# Designing an antibody Fv against molybdopterin synthase sulfur carrier subunit

The target is the molybdopterin synthase sulfur carrier subunit from Moraxellaceae.

Target sequence (residues unprefixed): MSQIIFEFYGRLGKLANESELSLPIETPIVLEQALQQLAELKPDLSENLERCACAIGDELVSRSMLVEANTRVALLPPVAGG

Starting Fv (heavy chain H: and light chain L:, each numbered sequentially): VH: EVQLVQSGAEVKKPGSSVKVSCKASGGSFRNYIISWVRQAPGQGLEWMGVIIPLDGTANYAQKFQGRVTITADESTSTAYMELSSLRSEDTAVYYCARLRFRGRGISPSYWGQGTLVTVSS VL: NFMLTQPHSVSESPGKTVTISCTRSSGSDEELRVQWYQQRPGSAPTTVIYENNKRRSGVPDRFSGSIDSSSNSASLTISGLKTEDEADYYCQSSDVDTYNLVFGGGTKLTVL

A model of the two together, with the target as the first chain:
């Protein structure tokens, strides 16, 4: 069983009650679908997962991106508006 | 590999404005997060603000709120920092930097070469 | 938000070891995560340590970083000092929720 590793940045870590979570999931998979499975596992995150930005390495990535096994996905709080 | 090339040095009078550019190459600019940091002569590094070019969202340090505008032009892969109502203490080297997300922290990973802005009468 | 405090200057002889401290003020609930930058005159800062204790590629192993969570502080240690290590050193952390970068005031290292 492959996995995707989600890293919870900022307040997302408090909401998840974890700094990261390895999600067992068949890969490759569209990132949005992986996020939906994460939301099912962590329902308290669901609303924030709809609003967060996603990054791999130094780059923001689209939720439509196909992700492979053992990819580390940073879940970032949105930039605060005024 | 990412490179950030900034516009040349400028000499400005008090009360005027300056707009510094930061052109990115070697990647997908819209996916970057760009921060601006300045350094007055003999002083430390001072964070000014950040922009996400993908949606144009910016956030500013409280000290500069109301005087700074950070923008991005995806078509030219260029970020801009404009500082208005210039004073002599705004004399500094202005850096742009691309942010990196690692170990649940945020840090500058690639820096532009810096742009000296001198404010004198 | 929080502040990062560094000594203004440190000095030591070639071949010796120096430690530069970086102390975070109260006001953050986040786990302390510190990067260290080296800056030579006329140049942009360059990363030497990231994620508290990891060296950037190409940085000599005589540079090391550490963190002490109980004192809310980080340290940059440079052993076997060389004259080329003479530079300004900055610690940096972040307030991730607002994407704010926080820099220490910087430390001038003199190698005599």
């Amino acid at each position: 069983m492959s996995q995707i590793i989600f890293e919870f940045y900022g307040r997302l870590g408090k909401l998840a009650n974890e700094s990261e979570l390895s999600l067992p999931i068949e890969t490759p998979i569209v990132l949005e679908q992986a996020l939906q499975q994460l939301a099912e596992l962590k329902p308290d995150l669901s609303e924030n997962l709809e609003r967060c930005a996603c990054a791999i390495g130094d780059e923001l990535v689209s939720r439509s991106m196909l992700v492979e096994a053992n990819t580390r996905v940073a879940l970032l709080p949105p930039v605060a508006g005024g | 590999e990412v490179q950030l090339v900034q516009s040349g040095a400028e000499v400005k009078k008090p009360g005027s404005s300056v707009k510094v550019s930061c052109k990115a190459s070697g990647g997908s600019f819209r996916n970057y997060i760009i921060s601006w940091v300045r350094q007055a002569p003999g002083q430390g590094l001072e964070w000014m603000g950040v922009i996400i070019p993908l949606d144009g969202t910016a956030n500013y340090a409280q000290k500069f709120q109301g005087r700074v505008t950070i923008t991005a032009d995806e078509s030219t892969s260029t970020a801009y920092m404009e500082l208005s109502s210039l004073r002599s203490e705004d004399t500094a080297v202005y850096y742009c930097a691309r942010l990196r997300f690692r170990g649940r922290g945020i840090s500058p990973s690639y820096w532009g070469q810096g742009t000296l802005v001198t404010v004198s009468s | 938000n929080f502040m990062l405090t560094q000594p203004h200057s440190v000095s030591e002889s070639p071949g010796k070891t120096v430690t530069i401290s970086c102390t975070r003020s109260s006001g953050s609930d986040e786990e302390l995560r510190v990067q260290w930058y080296q800056q030579r005159p006329g140049s942009a800062p360059t990363t030497v340590i990231y994620e508290n204790n990891k060296r950037r590629s190409g940085v000599p192993d005589r540079f090391s970083g550490s963190i002490d969570s109980s004192s809310n502080s980080a340290s940059l240690t440079i052993s076997g000092l060389k004259t080329e290590d003479e530079a300004d050193y900055y610690c940096q952390s972040s307030d991730v929720d607002t994407y704010n970068l926080v820099f220490g005031g910087g430390t001038k290292l003199t190698v005599l």

All structures and mutation effects described here come from computation, not from experiment.

## CDR-H3 and CDR-L3

Round 1: What does H:R104E/L:Y99I do to the starting design?

Prediction: Predicted binding is reduced. In CDR-H3, H:R104 lies against Y9 and S19 and hydrogen bonds to the F8 backbone, whereas the shorter, acidic glutamate only grazes Y9. In CDR-L3, isoleucine keeps the contact of L:Y99 with V79, but a backbone bond with P78 replaces the tyrosine's hydrogen bond to P77. The loosened hold around Y9 is a plausible cause, though either mutation could contribute.

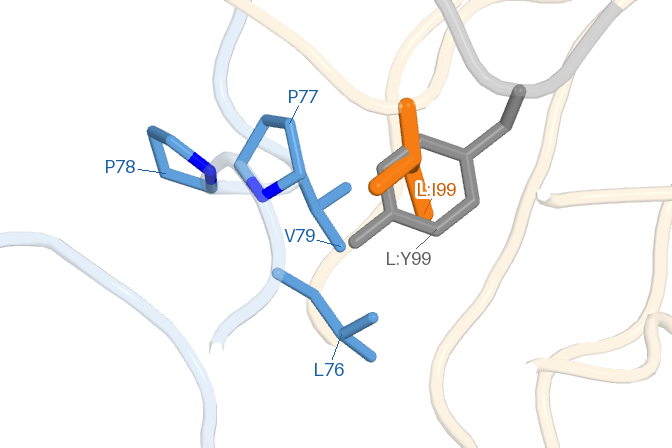
L:Y99I beside L76, P77, P78 and V79, with the old side chain gray, the new one orange and target residues blue. In every panel, a dashed line is a polar contact in that particular model; the discussion ignores those that don't recur across predictions.

Round 2: How does H:R100Y/L:Y99V compare with the same parent sequence?

Prediction: Predicted binding is essentially unchanged. Tyrosine at H:100 gives up the arginine's salt bridge with D58 and rests on G57 and D58. The binder shifts, so that H:R98 pairs with D58 and H:F101 forms a backbone hydrogen bond with G57. Meanwhile, the small valine at L:99 loses P77 and V79. Gains and losses may cancel, and neither mutation is kept.

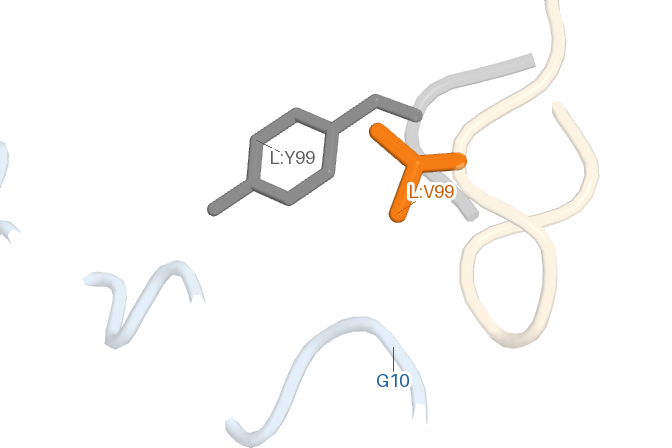
L:Y99V near G10, with the old binder superimposed on the new pose.

Round 3: What happens with H:R100Y/H:R102S, both in CDR-H3?

Prediction: The pair is predicted to boost binding and is carried forward. H:Y100 again settles on G57 and D58 in a shifted pose, with the same new bonds from H:R98 and H:F101. Serine at H:102 only brushes E7 and Y9, without the arginine's backbone bond to Y9. In round 2, the shift leaves H:R102 near the target's positive R72. Removing that repulsion, retaining L:Y99, or both may explain the different outcome.

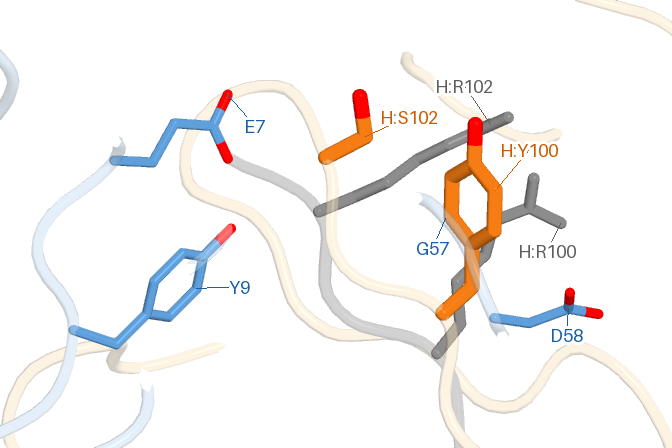
H:R100Y/H:R102S with target residues E7, Y9, G57 and D58.

## CDR-H2 and the aromatic contacts

Round 4: How does the new parent sequence respond to H:A58T/L:Y99F?

Prediction: The variant scores far below it. Phenylalanine at L:99 still touches Y9, L76 and V79, but it lacks a hydroxyl and loses the hydrogen bond to the P77 backbone. Neither alanine nor threonine at H:58, in CDR-H2, makes lasting contact with the target. Elsewhere, H:S109 loses a hydrogen bond to D58. These modest changes do not clearly explain so large a drop.

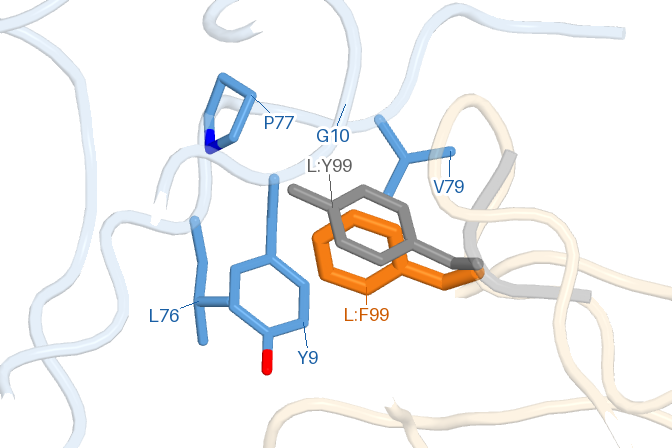
L:Y99F among Y9, G10, L76, P77 and V79.

Round 5: What is the effect of H:L54G/H:F101S?

Prediction: It is computed to be strongly unfavorable, and the complex cannot be modelled reliably. In the parent sequence, H:L54 of CDR-H2 meets R51 and C52, while the H:F101 ring sits against Y9, A74 and L76. Glycine and serine remove most of that nonpolar bulk, probably leaving these surfaces poorly covered. The share of each mutation is unknown.

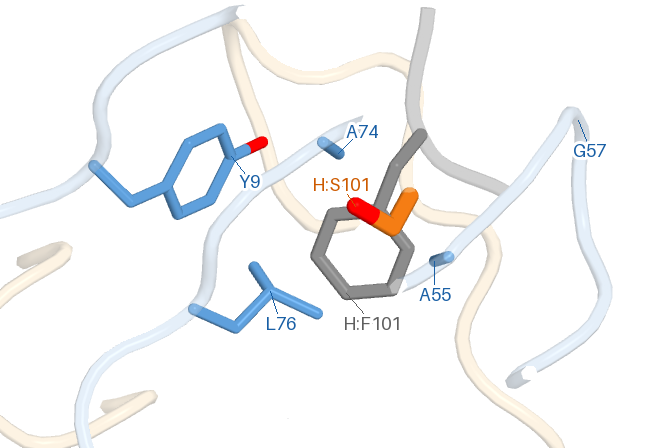
H:F101S with Y9, A55, G57, A74 and L76.

## The loops around E7, F8 and Y9

Round 6: What follows from H:G103H/H:R104L in CDR-H3?

Prediction: Predicted binding is sharply reduced, with no dependable placement of the binder. Before mutation, the H:G103 backbone hydrogen bonds to E7, and H:R104 reaches the F8 backbone and S19. Histidine may restrict a turn that glycine allows, and a leucine side chain cannot donate the arginine's hydrogen bond.

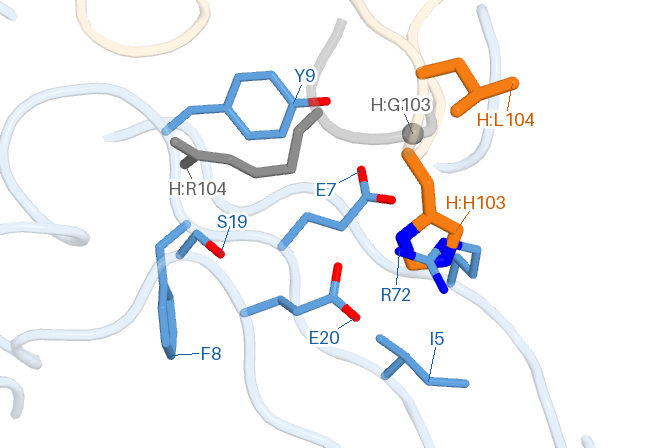
H:G103H/H:R104L overlaid on the parent pose, near E7, F8, Y9 and S19.

Round 7: How does H:R104L/L:V96L fare?

Prediction: The predicted effect is strongly negative, and the bound arrangement is again uncertain. L:V96 in CDR-L3 ordinarily leans on Y9 and shares a backbone hydrogen bond with G10, so a longer leucine may crowd that spot. H:R104L is common to this round and the previous one, which makes it a suspect without isolating it.

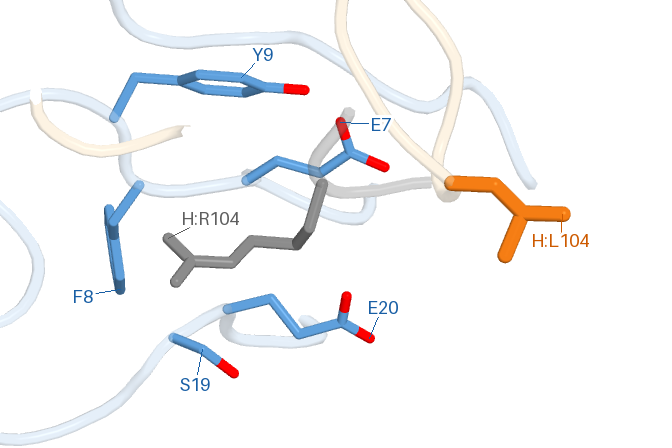
H:R104L placed on the parent pose, beside E7, F8, Y9, S19 and E20.

Round 8: What about H:R104G/L:V96G at the same positions?

Prediction: Predicted binding is improved, and both glycines enter the parent sequence. H:G104 gives up F8 and S19 but hydrogen bonds to Y9 through its backbone. L:G96 only skims Y9, G10 and P77, while L:D97 gains contact with G10, L:D29 forms a salt bridge with K14, and H:Y32 meets E59. Glycine's small size and backbone freedom may let the loops settle more closely, although neither mutation can be credited alone.

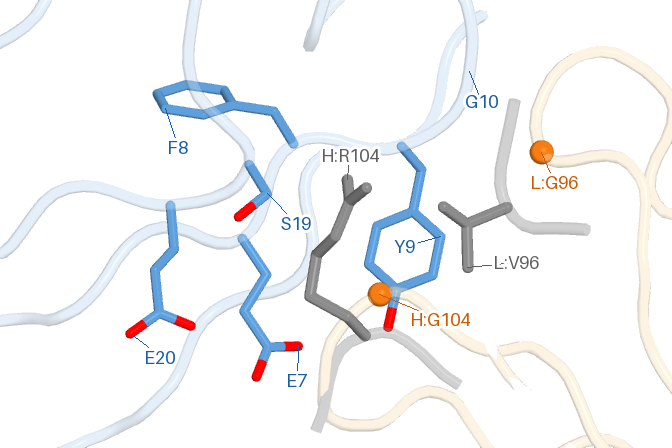
H:R104G/L:V96G with E7, F8, Y9, G10 and S19.

## Contacts with R11, L76 and V79

Round 9: Where does H:F101M/L:D97T stand against this parent sequence?

Prediction: It scores far below. Methionine at H:101 preserves the contacts with Y9 and L76 and the backbone bond with G57, but replaces a rigid ring with a flexible chain. Threonine at L:97 still hydrogen bonds to the R11 backbone, yet loses the aspartate's salt bridge with R11 and its close fit against G10 and R11. The lost charge pair is the most visible explanation, though the ring may matter too.

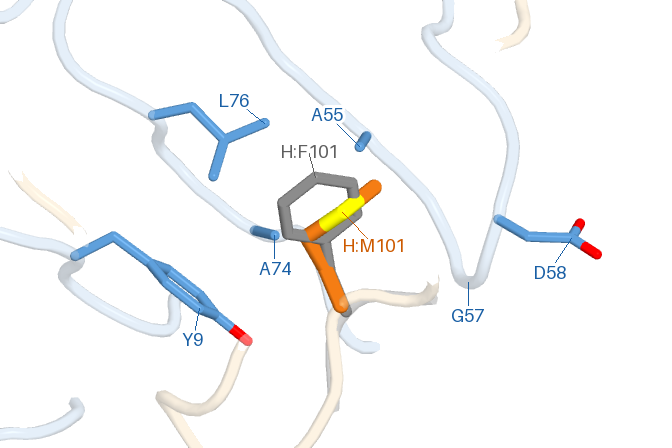
H:F101M beside Y9, G57, D58, A74 and L76.

Round 10: What does H:T57S/L:Y99F change?

Prediction: Predicted binding stays about the same, and the parent sequence is retained. Serine at H:57 in CDR-H2 lacks threonine's methyl group and hardly reaches V79. Phenylalanine at L:99 remains on L76 and V79 without the bond to P77. The tyrosine hydroxyl therefore seems dispensable here, suggesting that the drop in round 4 involves H:A58T or the different parent sequence.

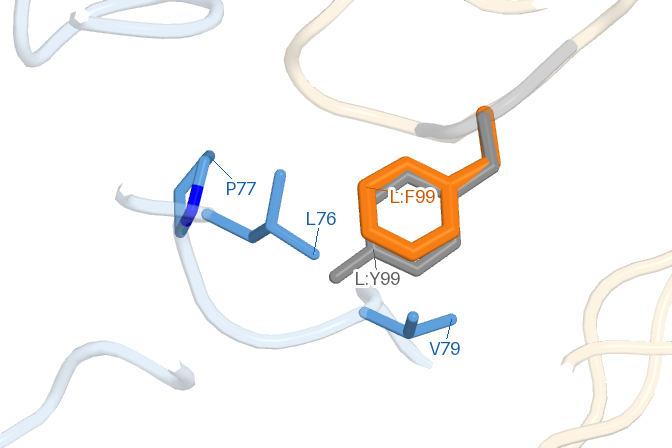
L:Y99F next to L76, P77 and V79.

## CDR-H3 and the surrounding loops

Round 11: What comes of H:N59L/H:S102D?

Prediction: The pair is predicted to diminish binding greatly. Leucine at H:59 in CDR-H2 touches V79 as asparagine does, although H:T57 loses that contact. Aspartate at H:102 keeps the backbone bond to Y9 and gains a salt bridge with R72, but also sits close to the acidic E7. Repulsion, or the cost of shielding a charge from water, may outweigh the new pairing. The leucine may also contribute.

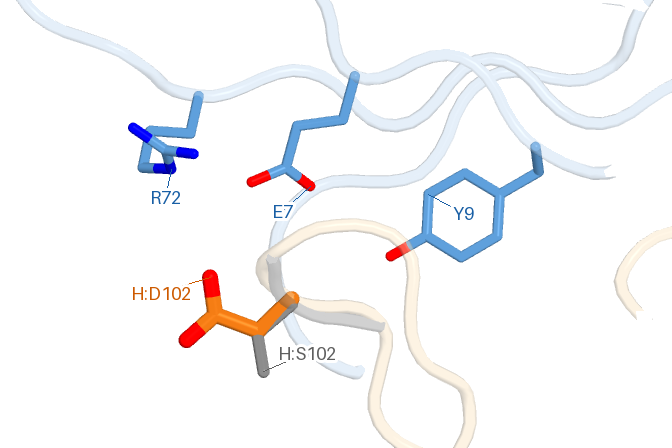
H:S102D with E7, Y9 and R72.

Round 12: How does H:R98Y/H:G104T affect the design?

Prediction: It is computed to be highly unfavorable, and no trustworthy complex emerges. H:R98, at the base of CDR-H3, forms salt bridges with D58 and E59 and hydrogen bonds to the D58 backbone. A neutral tyrosine cannot match those charges. Threonine at H:104 also adds a branched side chain where the glycine backbone bonds to Y9, so either change could disturb the loop.

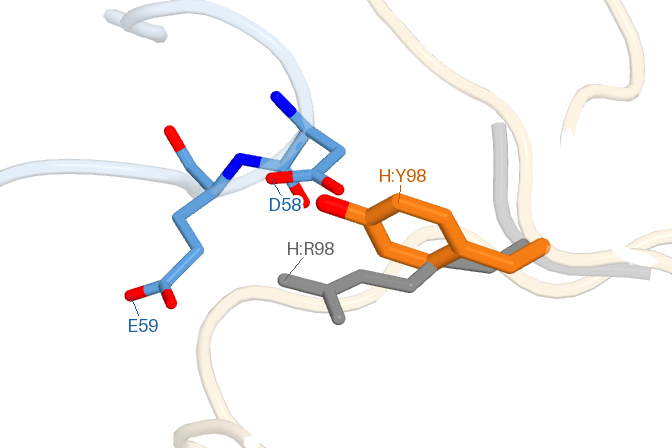
H:R98Y superimposed on the parent pose, facing D58 and E59.

Round 13: What is the outcome of H:L99H/H:G104T?

Prediction: This variant scores far below the parent sequence, and its binding mode is unresolved. H:L99 has only a glancing contact with D58, so any effect of histidine may come through the shape of CDR-H3. The recurrence of H:G104T suggests, without proving it, that threonine fits poorly beside Y9.

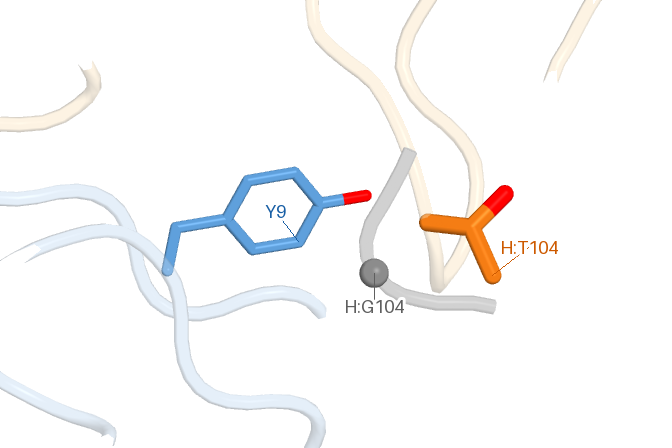
H:G104T next to Y9.

Round 14: What results from H:S102I/L:R33K?

Prediction: The predicted effect is negative. Isoleucine at H:102 retains the backbone bond to Y9. In CDR-L1, lysine loses the faint contact of L:R33 with S19, while L:E31 gains a hydrogen bond there. The contacts offer no clear cause, though a nonpolar side chain may be ill suited to the charged E7 and R72 near H:102.

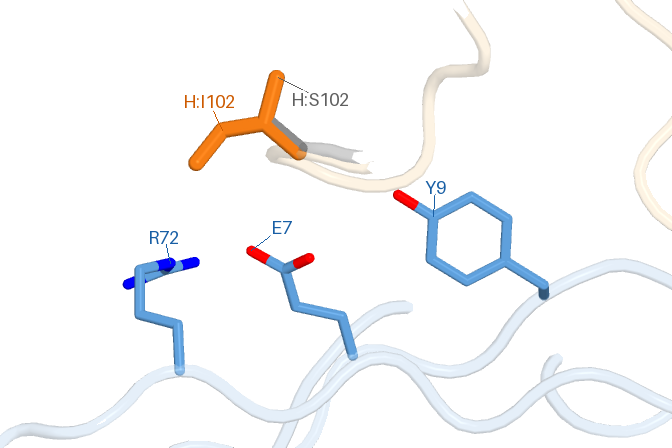
H:S102I near E7, Y9 and R72.

Round 15: How does H:F101I/L:D97V compare with the parent sequence?

Prediction: Predicted binding is greatly reduced. Isoleucine at H:101 maintains the contacts with Y9, L76 and G57. Valine at L:97 loses both the salt bridge and the hydrogen bond with R11 and scarcely meets G10. As in round 9, the acid and the aromatic ring disappear together, so their contributions cannot be separated.

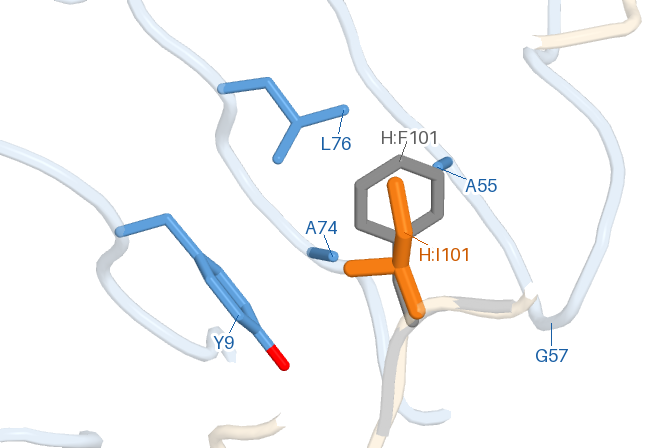
H:F101I among Y9, A55, G57, A74 and L76.

## The whole interface

The best design comes from round 8. It carries H:R100Y/H:R102S/H:R104G/L:V96G, scores far above the starting Fv and has a confidently predicted interface.

Final sequence: VH: EVQLVQSGAEVKKPGSSVKVSCKASGGSFRNYIISWVRQAPGQGLEWMGVIIPLDGTANYAQKFQGRVTITADESTSTAYMELSSLRSEDTAVYYCARLYFSGGGISPSYWGQGTLVTVSS VL: NFMLTQPHSVSESPGKTVTISCTRSSGSDEELRVQWYQQRPGSAPTTVIYENNKRRSGVPDRFSGSIDSSSNSASLTISGLKTEDEADYYCQSSDGDTYNLVFGGGTKLTVL

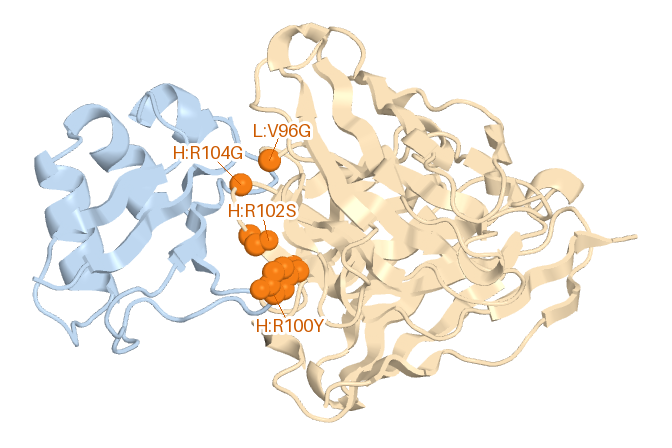
The final complex, with the target pale blue, the binder pale orange and side chains that differ from the start as orange spheres.

What does this target want from a binder?

The predictions favor complementary charges: arginine at H:98 against D58 and E59, and aspartates at L:97 and L:29 against R11 and K14. They also favor aromatic rings, with H:F101 on Y9 and L76, H:Y100 on G57 and D58, and tyrosine at L:99 on L76 and V79, where phenylalanine appears tolerable in the final background. H:N31, H:I33 and H:L54 cover L60, while H:T57 and H:N59 meet V79.

Near E7 and Y9, the favored residues are small and neutral. H:S102, H:G103, H:G104 and H:G105 all hydrogen bond through their backbones.

Because the mutations come in pairs, advice on single positions is an inference. With that limit, the predictions argue against bulky or charged side chains from H:102 to H:104, against replacing the H:F101 ring, and against removing the charge of H:R98 or L:D97.